The binder covers a patch formed by two helices and their neighboring loops on the N-terminal domain of a bacterial tRNA uridine(34) hydroxylase. This surface mixes aromatic and small nonpolar side chains with several acidic ones.

The target sequence: MEKQYRVLLYYQYVPIEDPETFTAEHLAFCKELGLLGRILVSAEGLNGTVSGTIEQTDKYMQALKEDPRFASMPIKIDEADGHAFKKCTSVIGMN

The starting binder, a 126-residue nanobody: QVQLQESGGGLVQAGGSLRLSCAASGSVFIIFLMGWYRQAPGKEREFVAGISRIGRTKYADSVKGRFTISRDNAKNTVYLQMNSLKPEDTAVYYCAVSTGFRSSVSRMRESDMNYWGQGTQVTVSS

This is the structural model for those sequences.
Amino acid sequence: MEKQYRVLLYYQYVPIEDPETFTAEHLAFCKELGLLGRILVSAEGLNGTVSGTIEQTDKYMQALKEDPRFASMPIKIDEADGHAFKKCTSVIGMN
Amino acid sequence: QVQLQESGGGLVQAGGSLRLSCAASGSVFIIFLMGWYRQAPGKEREFVAGISRIGRTKYADSVKGRFTISRDNAKNTVYLQMNSLKPEDTAVYYCAVSTGFRSSVSRMRESDMNYWGQGTQVTVSS
């Protein structure tokens, strides 16, 4: 069976100076890519679980790698077939 | 790799207008922040205006109400409409972008901008 999707899980404790702006821009980016999931952002870091196709998750991980705060952040990657990402999902930011 | 191409600079009389453009090309990742900085002779480079991918803007106090920044995400292009120009606006204007999540339009630090244009001269005569 050929898997076409991934679930990414990640957490990083790192200062985020303007978490409200970060959240709004990050949520817009994830929606632009077509990712689903939940991303919690605070001044102390971020904690996320997102799913998408191989291409979508590759682009997302590449964008995280461009930020020195997240370039070495461990990302847990689970592979899934086409139906696994139909779980309840949302892209959310910090309030 | 990102290359930035500025255009629209030149000589203009005080009270006049110019529109600067900057197009990003090359092997482009997602561009989160785009902005303009300027440097007059003998002075440090200073922030002029910035715009985020979702359209949030920030302006230096010295240009508020006179300059308008905008962007076209499909073209990876940022614009600076400069109205009511003063001799004090004379400077080399630099386009800069950030491709990382280190973006906060509220701060627009030079260290957060990882690609820079070569600059375009704006000269405002009295």
């Amino acid at each position: 069976m050929e898997k076409q999707y991934r679930v990414l899980l990640y957490y990083q404790y790192v200062p985020i100076e303007d978490p409200e702006t970060f959240t709004a821009e990050h949520l817009a980016f994830c929606k632009e890519l077509g990712l689903l999931g939940r991303i919690l952002v605070s001044a102390e870091g971020l904690n996320g679980t997102v799913s998408g196709t191989i291409e979508q998750t590759d682009k997302y991980m590449q964008a995280l790698k461009e930020d020195p705060r997240f370039a070495s952040m461990p990302i847990k990657i689970d592979e899934a077939d086409g139906h696994a990402f139909k779980k309840c999902t949302s892209v959310i930011g910090m309030n | 790799q990102v290359q930035l191409q500025e255009s629209g600079g030149g000589l203009v009389q005080a009270g006049g207008s110019l529109r600067l453009s900057c197009a990003a090309s090359g092997s482009v990742f997602i561009i989160f922040l785009m902005g303009w900085y300027r440097q007059a002779p003998g002075k440090e480079r200073e922030f002029v205006a910035g715009i985020s991918r979702i359209g949030r803007t920030k302006y230096a106090d010295s240009v508020k109400g006179r300059f308008t920044i905008s962007r076209d995400n499909a073209k990876n292009t940022v614009y600076l409409q400069m109205n009511s120009l003063k001799p004090e606006d004379t400077a080399v204007y630099y386009c800069a972008v950030s491709t990382g999540f280190r973006s906060s339009v509220s701060r627009m630090r030079e260290s957060d901008m990882n690609y820079w244009g070569q600059g375009t001269q704006v000269t405002v005569s009295s």

Residues are numbered sequentially along each chain, not by an antibody scheme. All structures and binding outcomes here are computed by a model, not measured. Each trial makes one swap in the binder and is compared with the best design so far.

Should I prioritize S52E when choosing which binders to make?

Prediction: No, predicted binding falls sharply. The binder's S52, in CDR2, hydrogen bonds to the target's E25. With glutamate there, the model finds no reliable binding pose, plausibly because a longer, negative side chain now faces another acid.

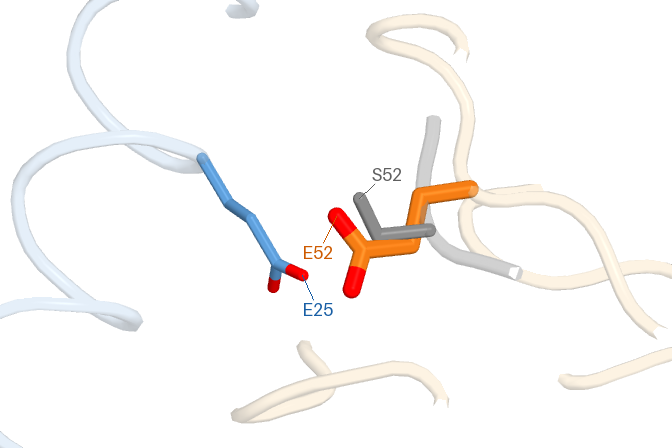
S52E beside the target's E25, with the old side chain in gray, the new one in orange and target residues in blue. Only one of the repeated predictions is pictured each time, with dashes for its possible hydrogen bonds; the text goes by what most predictions agree on, which may be fewer bonds.

Does R53L improve binding, or is it a liability?

Prediction: It is a major liability for modelled binding. R53, also in CDR2, forms a salt bridge with the target's E32. Leucine has no charge to offer that partner, which may be why no convincing complex emerges.

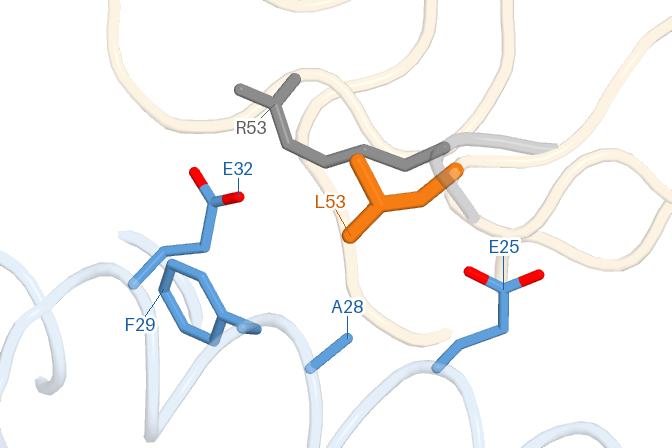
R53L with the target's E25, A28, F29 and E32.

Could F101W cost the binder some of its grip on the target?

Prediction: No, the computed grip stays about the same. F101, in CDR3, nestles against the target's F22, H26, F29, A63, L64 and D67. Tryptophan keeps the first three contacts and a backbone hydrogen bond to the target's R69, but loses the others. Either aromatic ring seems to serve, and the design keeps phenylalanine.

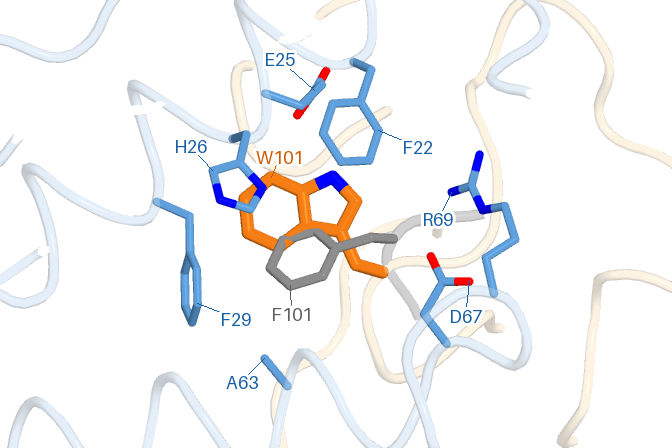
F101W among target residues including F22, H26, F29 and R69.

Does R53K make this a better or a worse binder?

Prediction: Neither, as expected binding stays comparable. Lysine preserves the salt bridge to the target's E32, while a few contacts shift elsewhere. Read alongside the leucine result, this suggests that positive charge is what counts at position 53. Arginine stays.

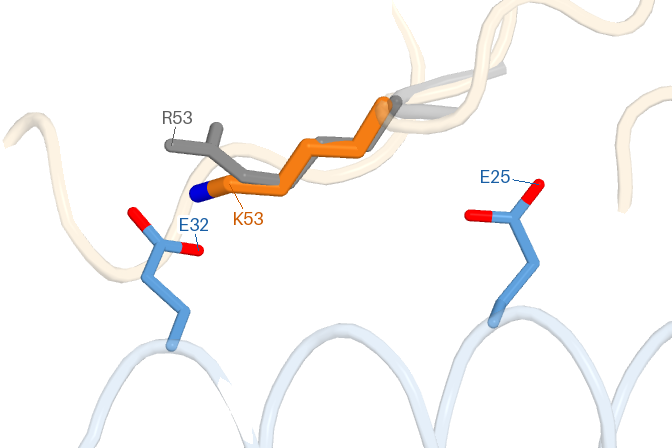
R53K with the target's E25 and E32.

Is the S104I variant worth synthesizing if my goal is tighter binding?

Prediction: Yes, it is predicted to bind better. In CDR3, serine's hydrogen bond to the target's D18 gives way to isoleucine lying against D18 and T21. Even polar residues have carbon surfaces, and covering them may be worth more than an exposed hydrogen bond. The binder's I30 also moves from the target's F29 to Q62 and E66. S104I joins the best design so far.

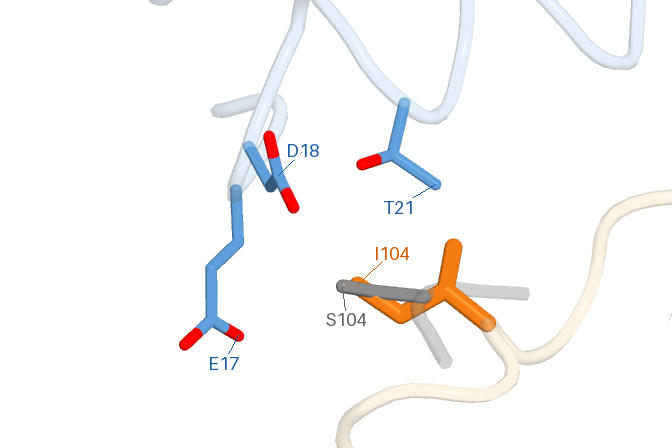
S104I with the target's E17, D18 and T21.

Should S52P move up my list of binders to make?

Prediction: No, expected binding drops steeply. Proline lacks the hydroxyl that serine offers the target's E25, and it constrains the backbone. Either change could explain why the model cannot place this variant with confidence.

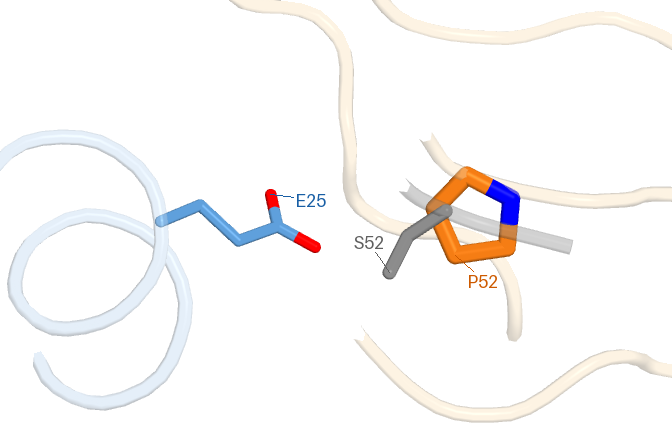
S52P next to the target's E25.

Is I54K a help to binding or a liability?

Prediction: It is a serious liability in the modelled complex. The binder's I54, in CDR2, rests on the target's A24 and E25, and the lysine variant has no dependable pose. A positive charge looks tempting near a glutamate, but this position probably needs a nonpolar surface to lay against the helix.

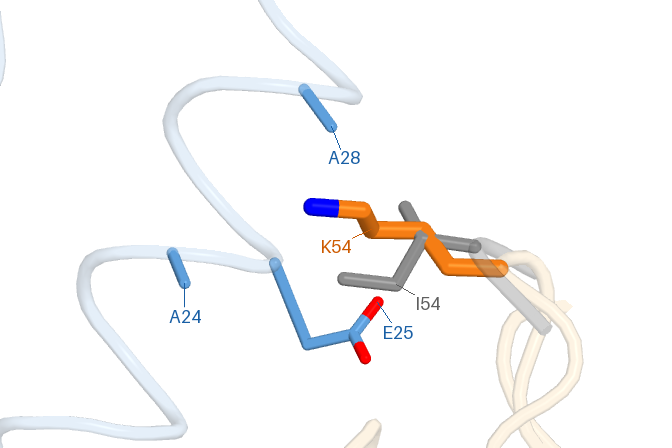
I54K with the target's A24, E25 and A28.

Could R102Y loosen the binder's hold?

Prediction: Yes, the predicted hold weakens. R102, in CDR3, makes a salt bridge and a hydrogen bond with the target's E66 and touches D67. Tyrosine gives up all of this and leans on the target's P68, apparently a poor trade for the charge pair.

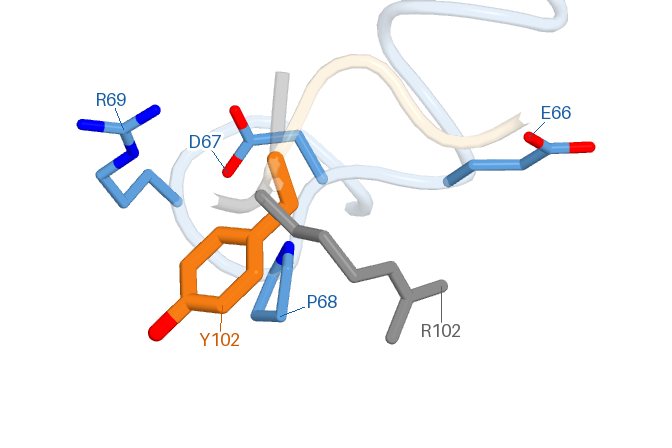
R102Y with the target's E66, D67, P68 and R69.

Would S52L leave us with a better or a worse binder?

Prediction: A worse one, by the computed result. Leucine still touches the target's E25 but cannot hydrogen bond to it through its side chain. The binder's R53 and I54 pick up backbone hydrogen bonds with E25, while its I30 and T99 lose touch with the target's E66. The new contacts do not seem to make up for the losses.

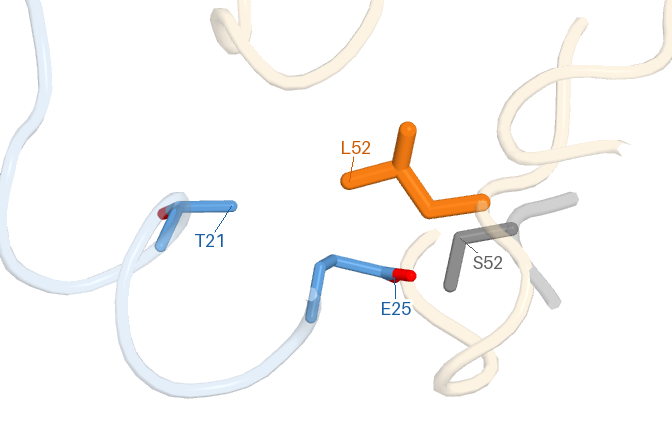
S52L with the target's T21 and E25.

If I want tighter binding, is G100S worth making?

Prediction: No, it is expected to bind far worse. The binder's G100, in CDR3, only grazes the target's A63 and E66, yet serine here leaves no credible pose. Those light contacts do not explain the loss. Glycine may allow a backbone shape or a close approach that seats the neighboring F101.

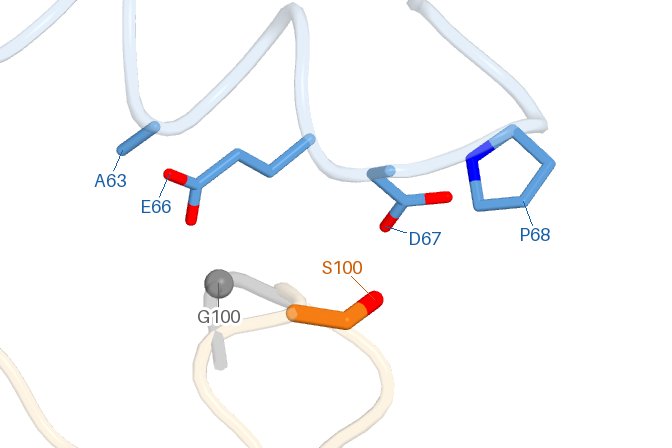
G100S with the target's A63, E66, D67 and P68.

Does F29V deserve priority?

Prediction: No, modelled binding falls. The binder's F29, in CDR1, lies against the target's K59 and Q62. Valine makes no lasting contact, presumably because it is too short to reach that helix, and the binder's I30 slips off Q62 and E66 as well.

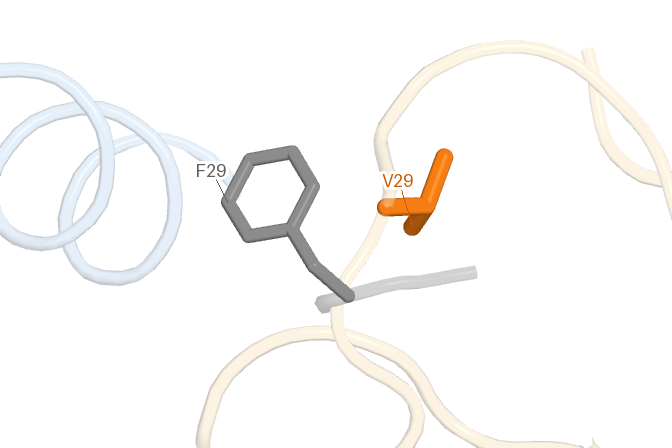
F29V, with the old binder laid onto the new pose and no target residue close enough to be drawn.

Does S52D benefit binding, or work against it?

Prediction: It works strongly against predicted binding. Aspartate is closer to serine in size than glutamate is, but it too replaces a hydrogen bond donor with a negative charge beside the target's E25. No trustworthy pose results, and repulsion is a likely contributor.

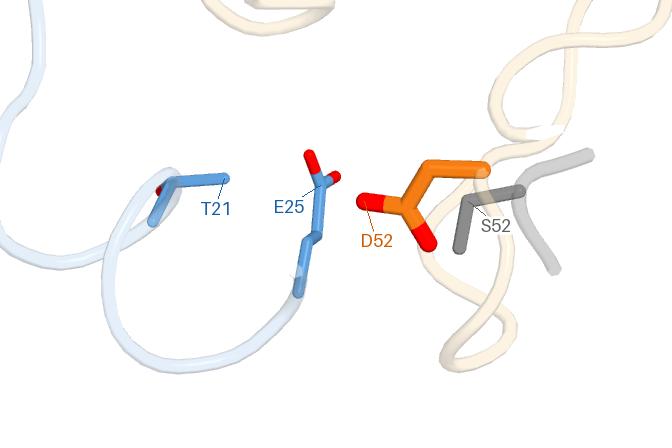
S52D with the target's T21 and E25.

Might F32V cost the binder some grip?

Prediction: No, the computed grip tightens. In CDR1, valine touches the target's F29 just as phenylalanine does, so the visible changes lie elsewhere. The binder's F101 gains a backbone-to-backbone hydrogen bond with the target's A63, while losing its links to F22 and R69. The binder's R53 settles against E32, and its S52 now touches E25 without a hydrogen bond. A smaller side chain may let the loops seat differently. F32V is carried forward.

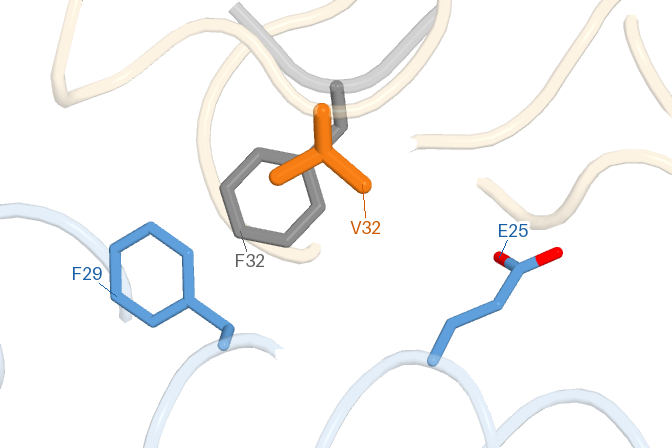
F32V with the target's E25 and F29.

Is the binder better or worse with S52V?

Prediction: Much worse, in the model's estimate. Serine sits against the target's E25, and the valine variant finds no secure pose. Size alone cannot explain this, since the larger leucine did less harm in an earlier design. Branching close to the backbone may add to the cost of losing the hydroxyl.

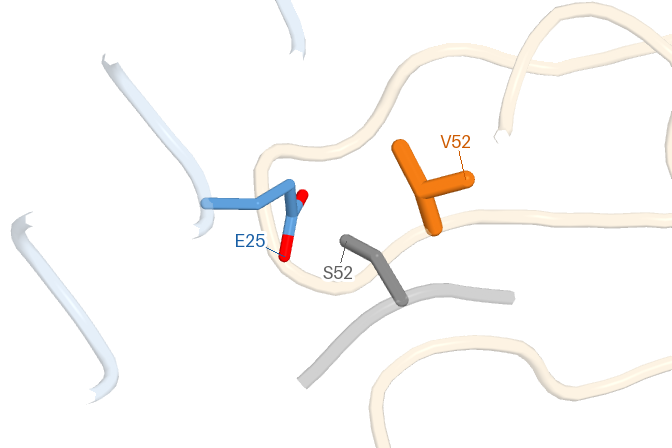
S52V beside the target's E25.

Would I54F be worth synthesizing for tighter binding?

Prediction: Likely yes, as predicted binding improves. Isoleucine at this stage touches only the target's A24, whereas phenylalanine spreads across E25, A28 and F29. A broad ring seems well suited to the helix face, where alanine's small side chain leaves room. The binder's S52 regains its hydrogen bond to E25 and its R56 forms a salt bridge there, although its I104 and V105 let go of that residue. I54F enters the best design so far.

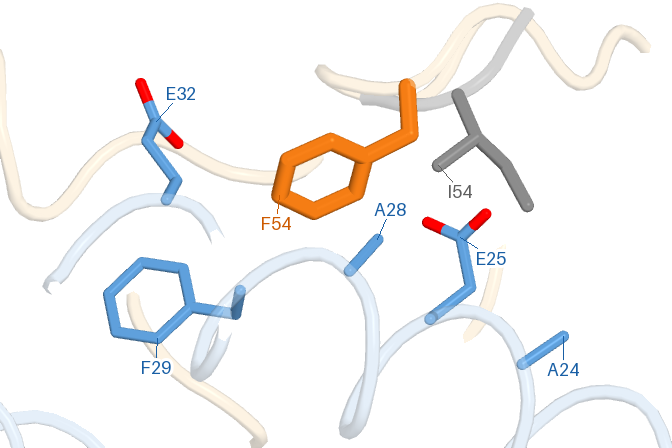
I54F with the target's A24, E25, A28, F29 and E32.

Should I put R102F ahead of other candidates?

Prediction: No, computed binding drops sharply. Arginine rests on the target's E66 and pairs with its charge, while phenylalanine yields no believable pose. Both aromatic replacements remove that salt bridge, which suggests that the positive charge matters here.

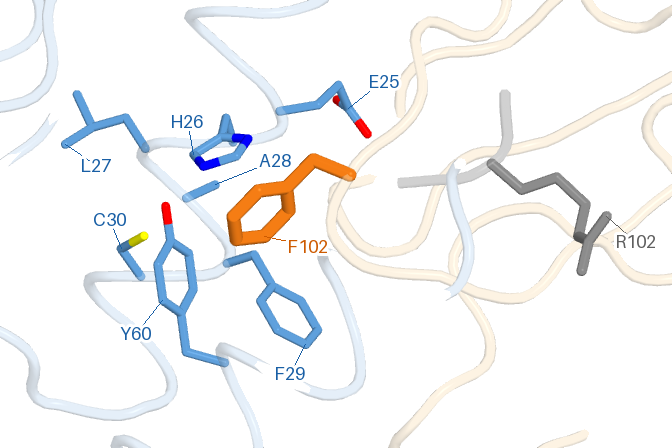
R102F, with the variant laid onto the earlier design's pose and target residues including E25, H26, F29 and Y60.

Is R107Y an improvement or a liability?

Prediction: It is a large liability for expected binding. R107, in CDR3, forms a salt bridge with E17 in a target loop. Tyrosine is neutral, and the model no longer settles on a complex. The binder's R109 also pairs with E17, but apparently cannot do the job alone.

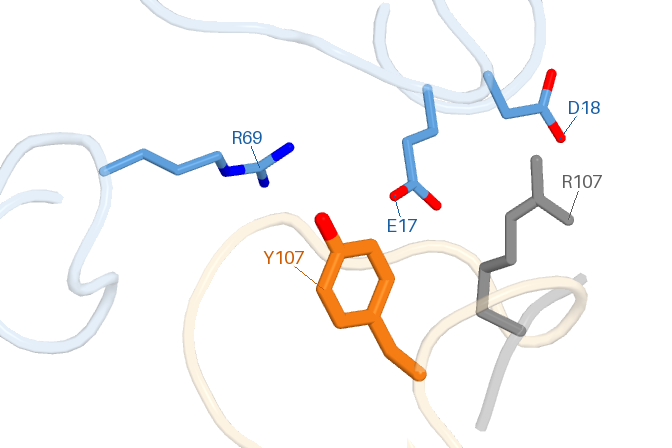
R107Y with the target's E17, D18 and R69.

Could R107D weaken the binder's grip?

Prediction: Yes, the modelled grip loosens greatly. The salt bridge disappears, and aspartate sits close to the like charge of the target's E17. Attraction has probably turned into repulsion, though the tyrosine result suggests that losing arginine is costly in itself.

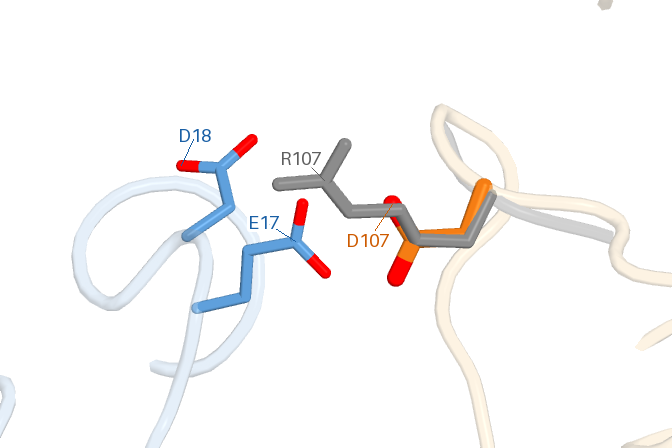
R107D with the target's E17 and D18.

Does F29W give a better or a worse binder?

Prediction: A far worse binder, as computed. Tryptophan keeps phenylalanine's contacts with the target's K59 and Q62 and even adds a hydrogen bond to Q62, so the contacts do not account for the result. The larger ring may simply fit less well.

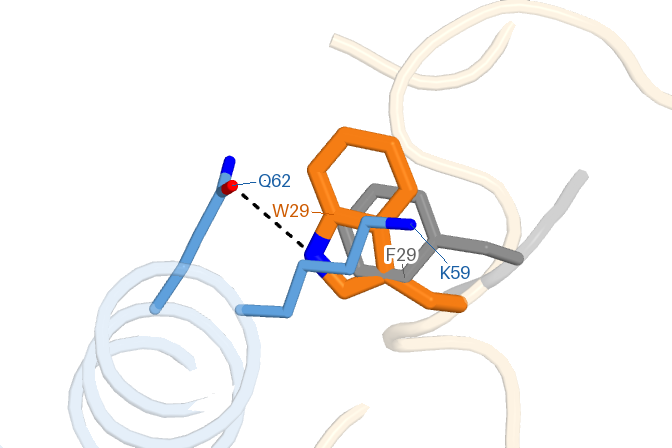
F29W with the target's K59 and Q62.

The best design overall carries S104I, F32V and I54F. It is predicted to bind far better than the starting nanobody, and the model is confident in its interface.

Its sequence: QVQLQESGGGLVQAGGSLRLSCAASGSVFIIVLMGWYRQAPGKEREFVAGISRFGRTKYADSVKGRFTISRDNAKNTVYLQMNSLKPEDTAVYYCAVSTGFRSIVSRMRESDMNYWGQGTQVTVSS

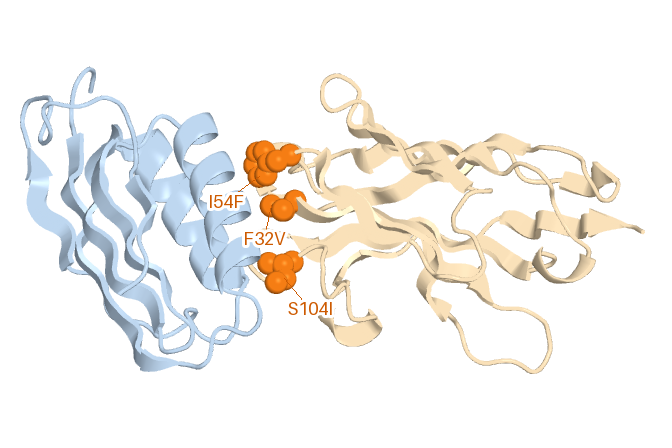
The final complex, with the target in pale blue, the binder in pale orange and side chains that differ from the start as orange spheres.

For this target, the predictions favor nonpolar packing ringed by positive charge. An aromatic residue at binder position 101, phenylalanine or tryptophan, sits against the target's H26 and F29. Phenylalanine at 54 covers the helix around A28, isoleucine at 104 covers D18 and T21, and valine is preferred to phenylalanine at 32. At binder position 29, phenylalanine beats both a smaller and a larger side chain against the target's K59 and Q62.

Around this core, the predictions favor basic partners for the target's acids: arginine or lysine at 53 for E32, arginine at 102 for E66, and arginine at 107 for E17. The binder's R56 and R109 add salt bridges to E25 and E17, though neither was varied. Serine at 52 and glycine at 100 are best left alone. The swaps to avoid are those that put acids beside the target's E17 or E25, trade a salt bridge for a neutral side chain, or place lysine on the packing surface at 54.